Review of a nanobody designed against osmotically inducible protein C

The nanobody covers a helical surface of osmotically inducible protein C from Mycobacteriaceae, where arginines and glutamines lie among nonpolar side chains. All structures and binding effects described here come from computation, not from measurement at the bench.

Target sequence: MTELWVERTGVRRYTGRSTRGAEVLIGSEDVEGVFTPGELMKIALAACSGMSSDQPLRRRLGDDYAATIRVSGAADREQERYPLLEEKLEVDLSGLSEQDRERLLIVVERATDQVCTVGRTLKSGTDVRFGVDERS

Starting nanobody: EVQLVESGGGLVQPGGSLRLSCAASGFTISTYWMAWFRQAPGKEREFVAESLLGGPVNYGASVVGRFTMSRDDSKNTVYLQMNSLRAEDTAVYYCAAVNPDLELPYEEYWGQGTLVTVSS

A model of the two together, with the target as the first chain:
Amino acid sequence: MTELWVERTGVRRYTGRSTRGAEVLIGSEDVEGVFTPGELMKIALAACSGMSSDQPLRRRLGDDYAATIRVSGAADREQERYPLLEEKLEVDLSGLSEQDRERLLIVVERATDQVCTVGRTLKSGTDVRFGVDERS
Amino acid sequence: EVQLVESGGGLVQPGGSLRLSCAASGFTISTYWMAWFRQAPGKEREFVAESLLGGPVNYGASVVGRFTMSRDDSKNTVYLQMNSLRAEDTAVYYCAAVNPDLELPYEEYWGQGTLVTVSS
Repeated sequence: MTELWVERTGVRRYTGRSTRGAEVLIGSEDVEGVFTPGELMKIALAACSGMSSDQPLRRRLGDDYAATIRVSGAADREQERYPLLEEKLEVDLSGLSEQDRERLLIVVERATDQVCTVGRTLKSGTDVRFGVDERS
Repeated sequence: EVQLVESGGGLVQPGGSLRLSCAASGFTISTYWMAWFRQAPGKEREFVAESLLGGPVNYGASVVGRFTMSRDDSKNTVYLQMNSLRAEDTAVYYCAAVNPDLELPYEEYWGQGTLVTVSS
């Protein structure tokens, strides 16, 4: 089972790690070369959407298709949350007939709704529990 | 052992019908995206139909209105009802399965195919 943690590496600086050897640099918005926690949440959503729609896209466009997902959303400072996140899939569909394009777009949306656990979690909300283990 | 086994292919006259079956073993199709593809001699494999885990079946433009895909989860089997068959439907028809859950290892299975010949 993969374990996940973040280690503090400086003032508002953390490094995320996994038992599979993955790393991500996390920090404040003024720090170069790192993601903020909010940026990582948006990146996770975009990647999840991309991975969720990959099979339908590959089946119609081939294994070497190119795609980019743009993701955005401003924080609401009064509520301290992101009330709206928007994603836009950029992919070249010009090689498909209009009917196949229309059908593919429907399938992509449905596939993402079925499979993207990050998206489903954000849409429904989730319980979050925080505890402190005081080390001696 | 995981297997997908297509059956029901054969020789049929233009305008006729056939029903293909794809029986799965070694996994339960109820959590898999199921699909049909076909490959005519000398051509690339062509998408025919796809069943996600809910919603309408998605069809390729060349078969929409003539073919109907369905599932029977109790028999662990998918079907392709092919009506109004034409010579250009002649192909080997393949069943495929994909585990769509991103929290599980990627799994993609293919059957060996069943031949459909539409000829006078």

Numbering runs sequentially along each chain and follows no antibody scheme. The starting design is the current lead at the outset, and it cannot be placed reliably on the target.

The first variant makes the change E50Y in CDR2, where the glutamate has no known partner. Predicted affinity falls below that of the current lead. With an aromatic ring in place of the acid, the pose remains uncertain, so contacts cannot explain the loss.

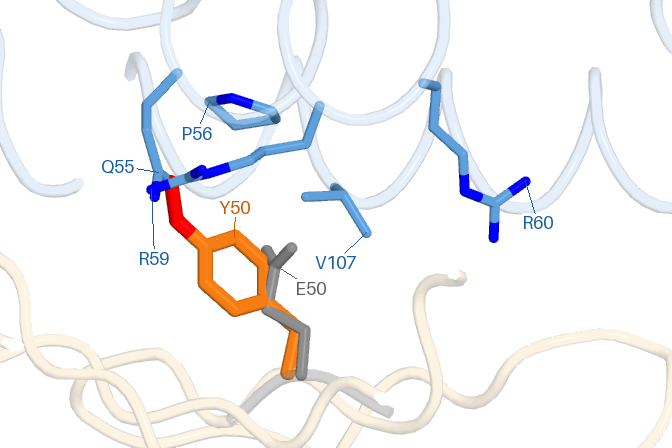
E50Y near target Q55, R59 and R60, with the old side chain in gray, the new one in orange and target residues in blue. Only one of the repeated predictions is pictured each time, with dashes for its possible hydrogen bonds; a bond that most other predictions lack is treated as absent in the text.

E50Q/G54L/E103S neutralizes acids in CDR2 and CDR3 and puts leucine in place of a CDR2 glycine, again with no established contacts to compare. Modelled binding deteriorates. No dependable pose emerges, and the effects of the three changes cannot be separated.

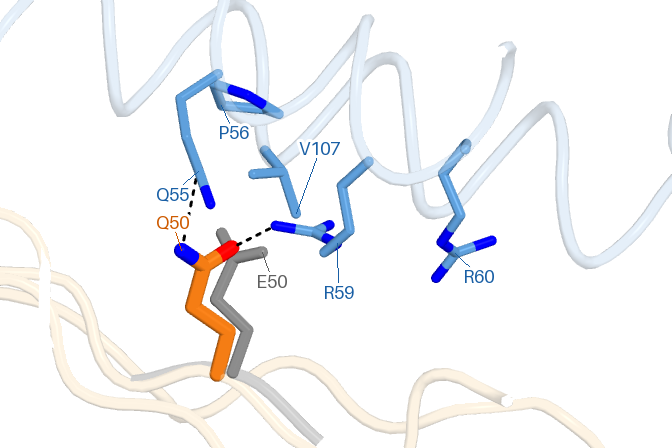
E50Q with target Q55, P56, R59, R60 and V107.

A35K/L102P puts a long, charged side chain at the end of CDR1 and a proline in CDR3, replacing residues whose contacts are unknown. The pair is estimated to diminish binding. Placement is still unresolved, which leaves the cause open.

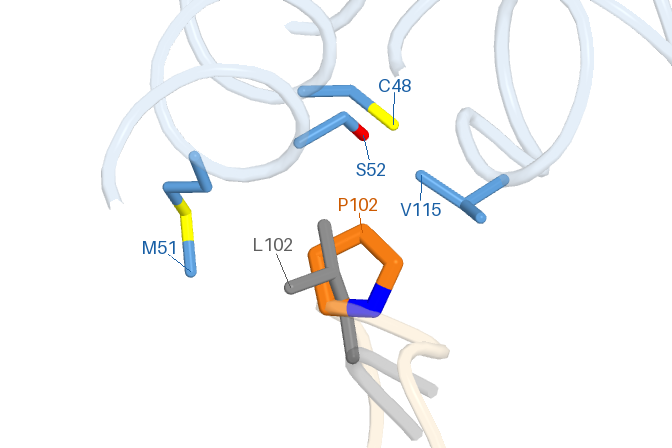
L102P beside target C48, M51, S52 and V115.

G54D/V57A/V98T alters two CDR2 positions and one in CDR3, none with a defined partner so far. The predicted outcome is improved engagement, and this variant becomes the current lead. A pose is now resolved: binder D54 hydrogen-bonds to target Q114, binder T98 lies against target Q55 and hydrogen-bonds to it, and binder A57 makes no lasting contact. Pairing polar groups with the glutamine amides plausibly helps orient the loops, though no single change can take the credit.

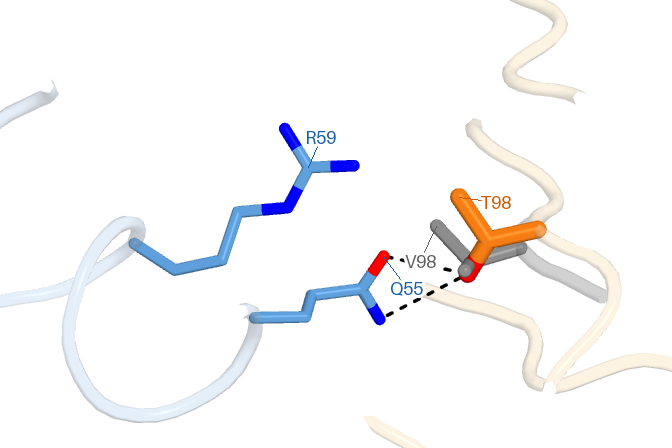
V98T with target Q55 and R59.

In the current lead, W33 of CDR1 rests against target Q55, P56, A111 and V115 and hydrogen-bonds to Q114, while binder E50 forms a salt bridge with target R60. W33T/E50I replaces both, and the complex is expected to be far looser. The pose becomes uncertain again, probably because threonine cannot cover the tryptophan's broad patch, because isoleucine cannot pair with arginine, or both.

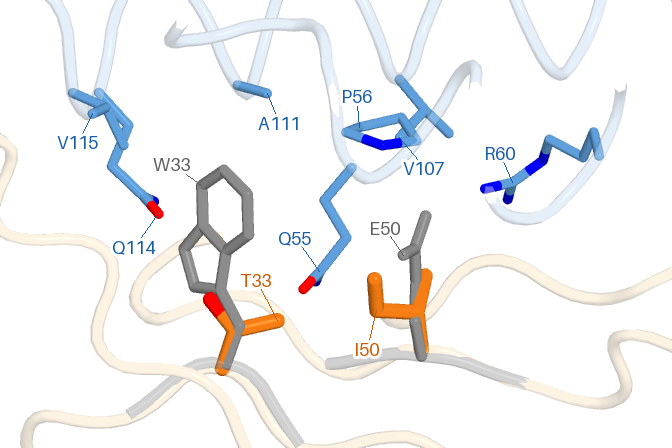
W33T/E50I laid onto the earlier design's pose, near target Q55, P56, R60, A111, Q114 and V115.

L53I changes a CDR2 leucine that touches target Q114 and hydrogen-bonds to it through the backbone. Computed affinity stands about level with that of the current lead, which stays in place. Isoleucine keeps both interactions, and binder A61 gains a contact with target Q99. A backbone bond presumably cares little which of these similar side chains is present.

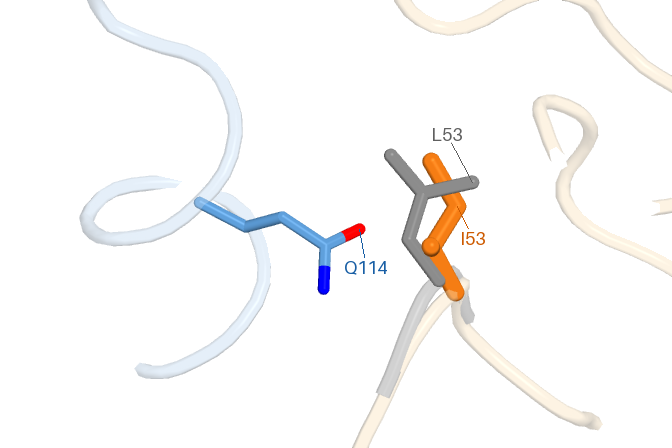
L53I next to target Q114.

E50S/L52F/L102D replaces the acid paired with target R60, a CDR2 leucine lying against target R110 and A111, and a CDR3 leucine covering target M51, S52 and V115. Predicted binding deteriorates sharply, and the nanobody can no longer be placed with confidence. The missing salt bridge, the bulkier ring and a charge on a largely nonpolar patch are all possible causes.

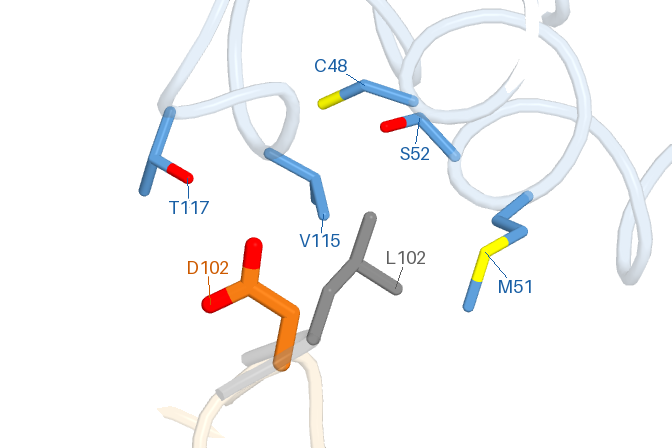
L102D laid onto the earlier design's pose, with target C48, M51, S52, V115 and T117.

L53I/L102P changes the leucine at target Q114 together with the one over target M51, S52 and V115. Binding is estimated to be essentially unchanged, and neither change is kept. Binder I53 preserves the Q114 interactions, and P102 still reaches target M51 and V115, though not S52. Binder E103 gains a hydrogen bond to target T117 as binder N58 loses one to target R110. Proline's nonpolar ring seems an adequate substitute here, which hints that A35K contributes to the earlier loss.

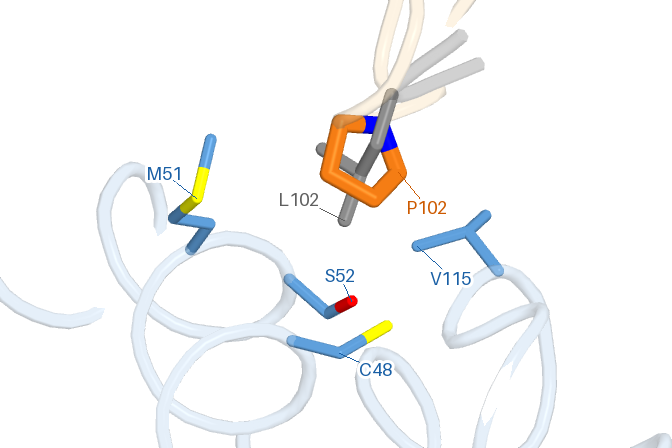
L102P facing target C48, M51, S52 and V115.

L102S/E103S puts serines in place of the same CDR3 leucine and its neighbor, which only grazes target T117. The computed outcome is a large loss of engagement, with no reliable pose. Because the glutamate touches so little, lost nonpolar cover over target M51 and V115 is the likelier cause, although removing the charge may also matter.

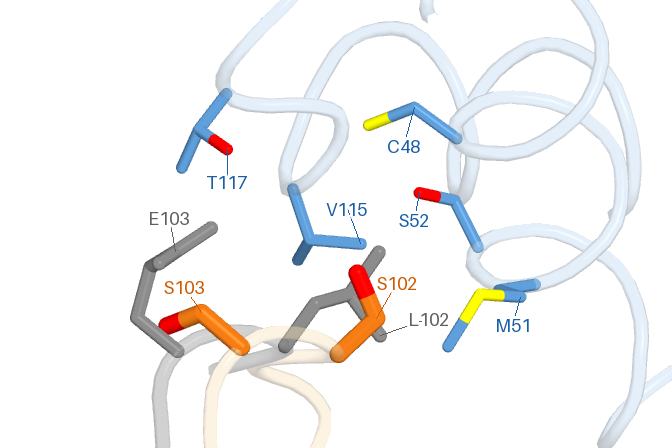
L102S/E103S near target M51, S52, V115 and T117.

N58D changes a CDR2 asparagine that sits against target V107 and hydrogen-bonds to R110. The modelled complex is far tighter, and the variant becomes the current lead. Binder D58 keeps the V107 contact and forms a salt bridge with target R60. Binder E50 gives up R60, hydrogen-bonds to target Q55 and, along with framework F47, settles against target R59. Binder Y106 loses a hydrogen bond to target R58. The new acid appears to satisfy R60 and free E50 for other partners.

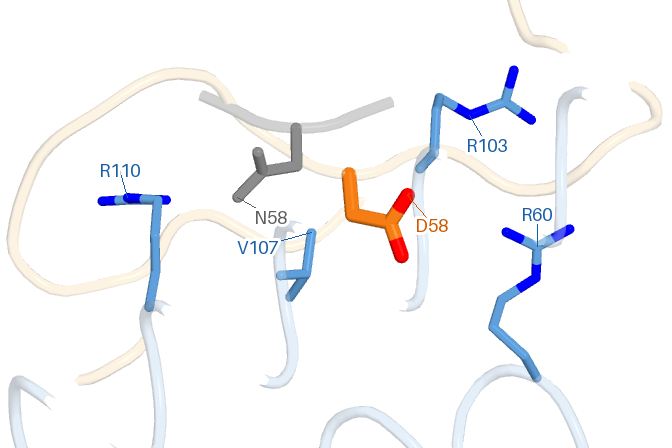
N58D among target R60, R103, V107 and R110.

W33Y/D54G replaces the tryptophan spanning target Q55, P56, A111, Q114 and V115, and the aspartate bonded to target R110 and Q114. Predicted affinity drops below that of the current lead. Tyrosine holds only Q55, glycine scarcely reaches its neighbors, and binder L52 and L53 lose packing around target R110 and Q114. Both the smaller ring and the missing carboxylate may contribute.

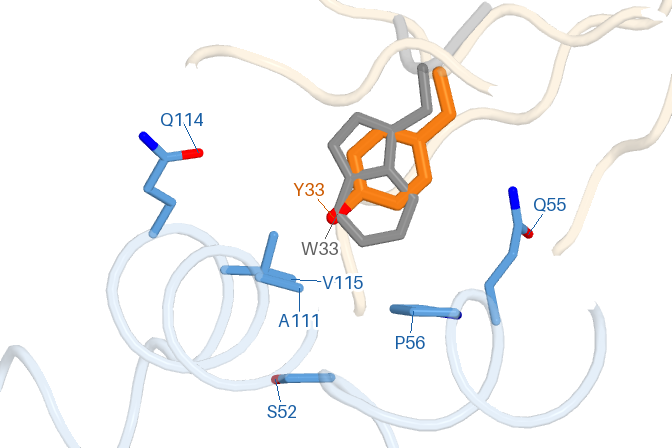
W33Y with target Q55, P56, A111, Q114 and V115.

T98I changes the CDR3 threonine that touches and hydrogen-bonds to target Q55. Computed binding weakens. Isoleucine keeps the contact but has no hydroxyl for the bond. The hydrogen bond from binder E50 to Q55 and the salt bridge from binder D54 to target R110 also disappear. This suggests that Q55 needs a polar partner as well as a fitting shape.

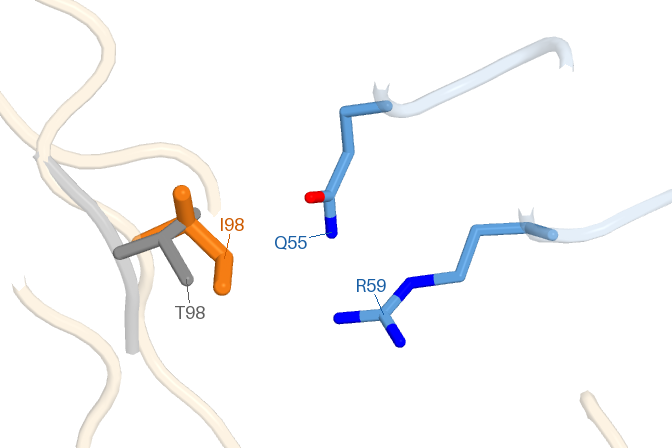
T98I beside target Q55 and R59.

D58E adds a methylene to the acid that pairs with target R60 and rests on V107. This is estimated to diminish binding greatly. Glutamate keeps V107 but pairs with target R110 instead. Binder E50 returns to R60, and both it and F47 lose their packing against target R59. Charge alone seems insufficient, with aspartate's shorter reach probably selecting the more useful arginine.

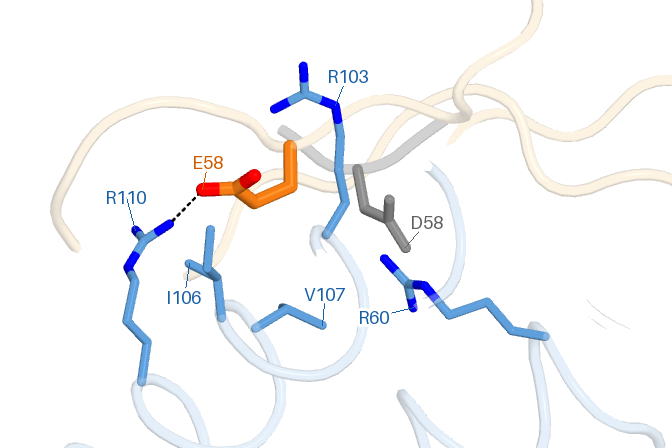
D58E among target R60, R103, I106, V107 and R110.

D54E/P100G lengthens the acid bonded to target R110 and Q114 and removes a CDR3 proline that brushes target V115. The predicted result for engagement is a large loss. Binder E54 makes only a backbone hydrogen bond to Q114, and G100 remains marginal. Binder L102 leaves target V115, F47 leaves target R59, and E50 reverts to target R60. New hydrogen bonds from binder A61 and T98 apparently fail to compensate. A misplaced carboxylate or a more flexible CDR3 could be responsible.

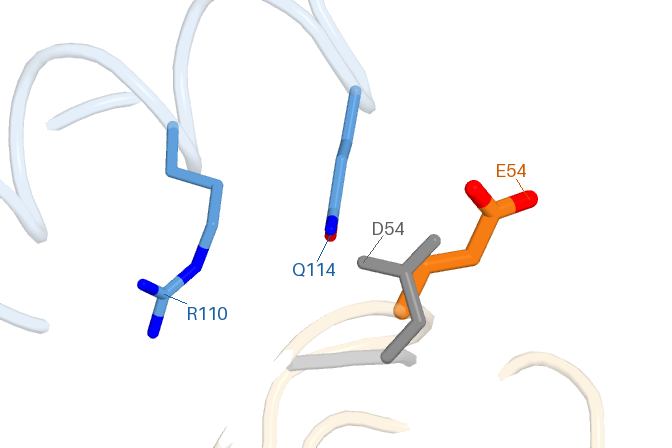
D54E with target R110 and Q114.

L53I/P56L changes the leucine against target Q114 and a CDR2 proline that hardly reaches target R110. The complex is expected to be tighter, and this variant becomes the current lead. Binder I53 stays against Q114, while L56 spreads over target I106, V107 and R110. Binder E50, D54 and D58 gain packing, though W33 and the D54 backbone each lose a hydrogen bond. Since L53I alone is about neutral in an earlier lead, the new nonpolar contact from L56 is the probable source of the gain.

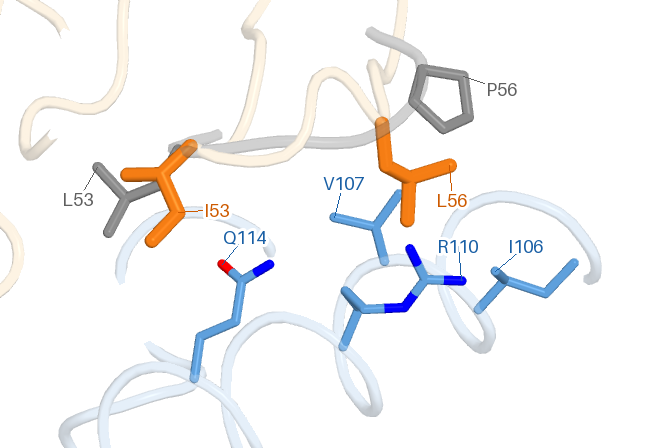
L53I/P56L near target I106, V107, R110 and Q114.

I53F/L56K/E103R replaces the isoleucine at target Q114, the leucine over target I106, V107 and R110, and the glutamate skimming target T117. Modelled affinity stands far below that of the current lead. Binder F53 still engages Q114, but K56 only brushes R110 and R103 finds no steady partner. Binder E50 again turns to target R60, and it and F47 lose their packing on target R59. Lost nonpolar contact and added positive charge near an arginine-rich surface are plausible causes.

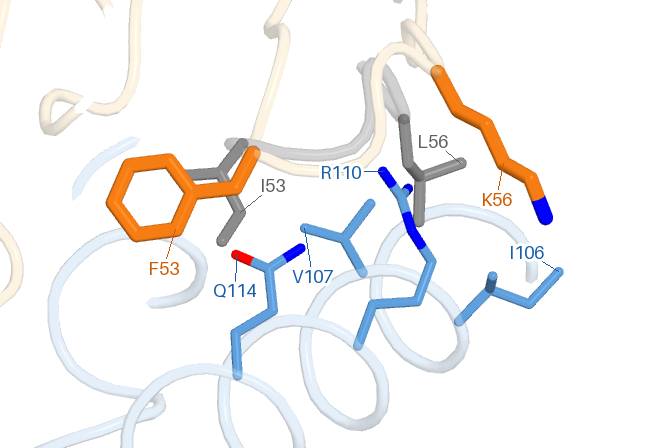
I53F/L56K near target I106, V107, R110 and Q114.

The best design overall carries L53I/G54D/P56L/V57A/N58D/V98T. It is predicted to bind far better than the starting nanobody, with a confidently modelled interface.

Final sequence: EVQLVESGGGLVQPGGSLRLSCAASGFTISTYWMAWFRQAPGKEREFVAESLIDGLADYGASVVGRFTMSRDDSKNTVYLQMNSLRAEDTAVYYCAATNPDLELPYEEYWGQGTLVTVSS

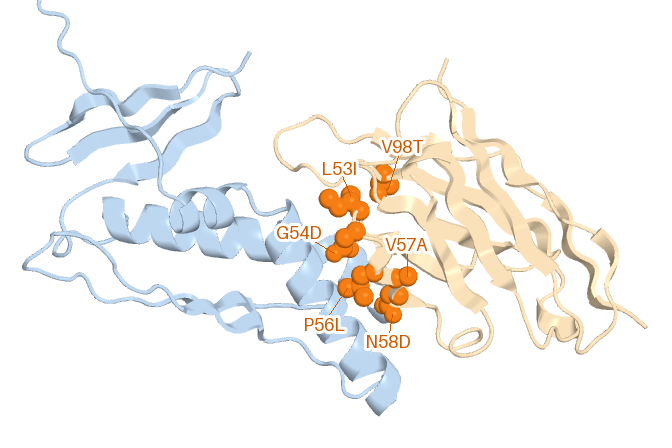
The whole final complex, with the target in pale blue, the binder in pale orange and side chains that differ from the start as orange spheres.

The predictions favor a binder whose CDR2 meets the target's arginines with precisely placed acids: E50 at target R59, D54 at target R110 and D58 at target R60. The evidence is clearest at binder position 58, where aspartate far outperforms both asparagine and glutamate. Framework F37 and F47 support this arrangement by lying against target R59, and a small hydrogen-bonding side chain at binder position 98 suits target Q55.

Around those polar contacts, the predictions favor a broad tryptophan at binder position 33, leucines at 52 and 56 around target V107 and R110, and a nonpolar residue at 102 over target M51 and V115. Binder position 53 accepts leucine or isoleucine. They argue against lengthening binder D54 or D58, removing the T98 hydroxyl, shrinking W33, making position 102 polar and adding positive charge, though among these only the warnings for positions 58 and 98 rest on single changes.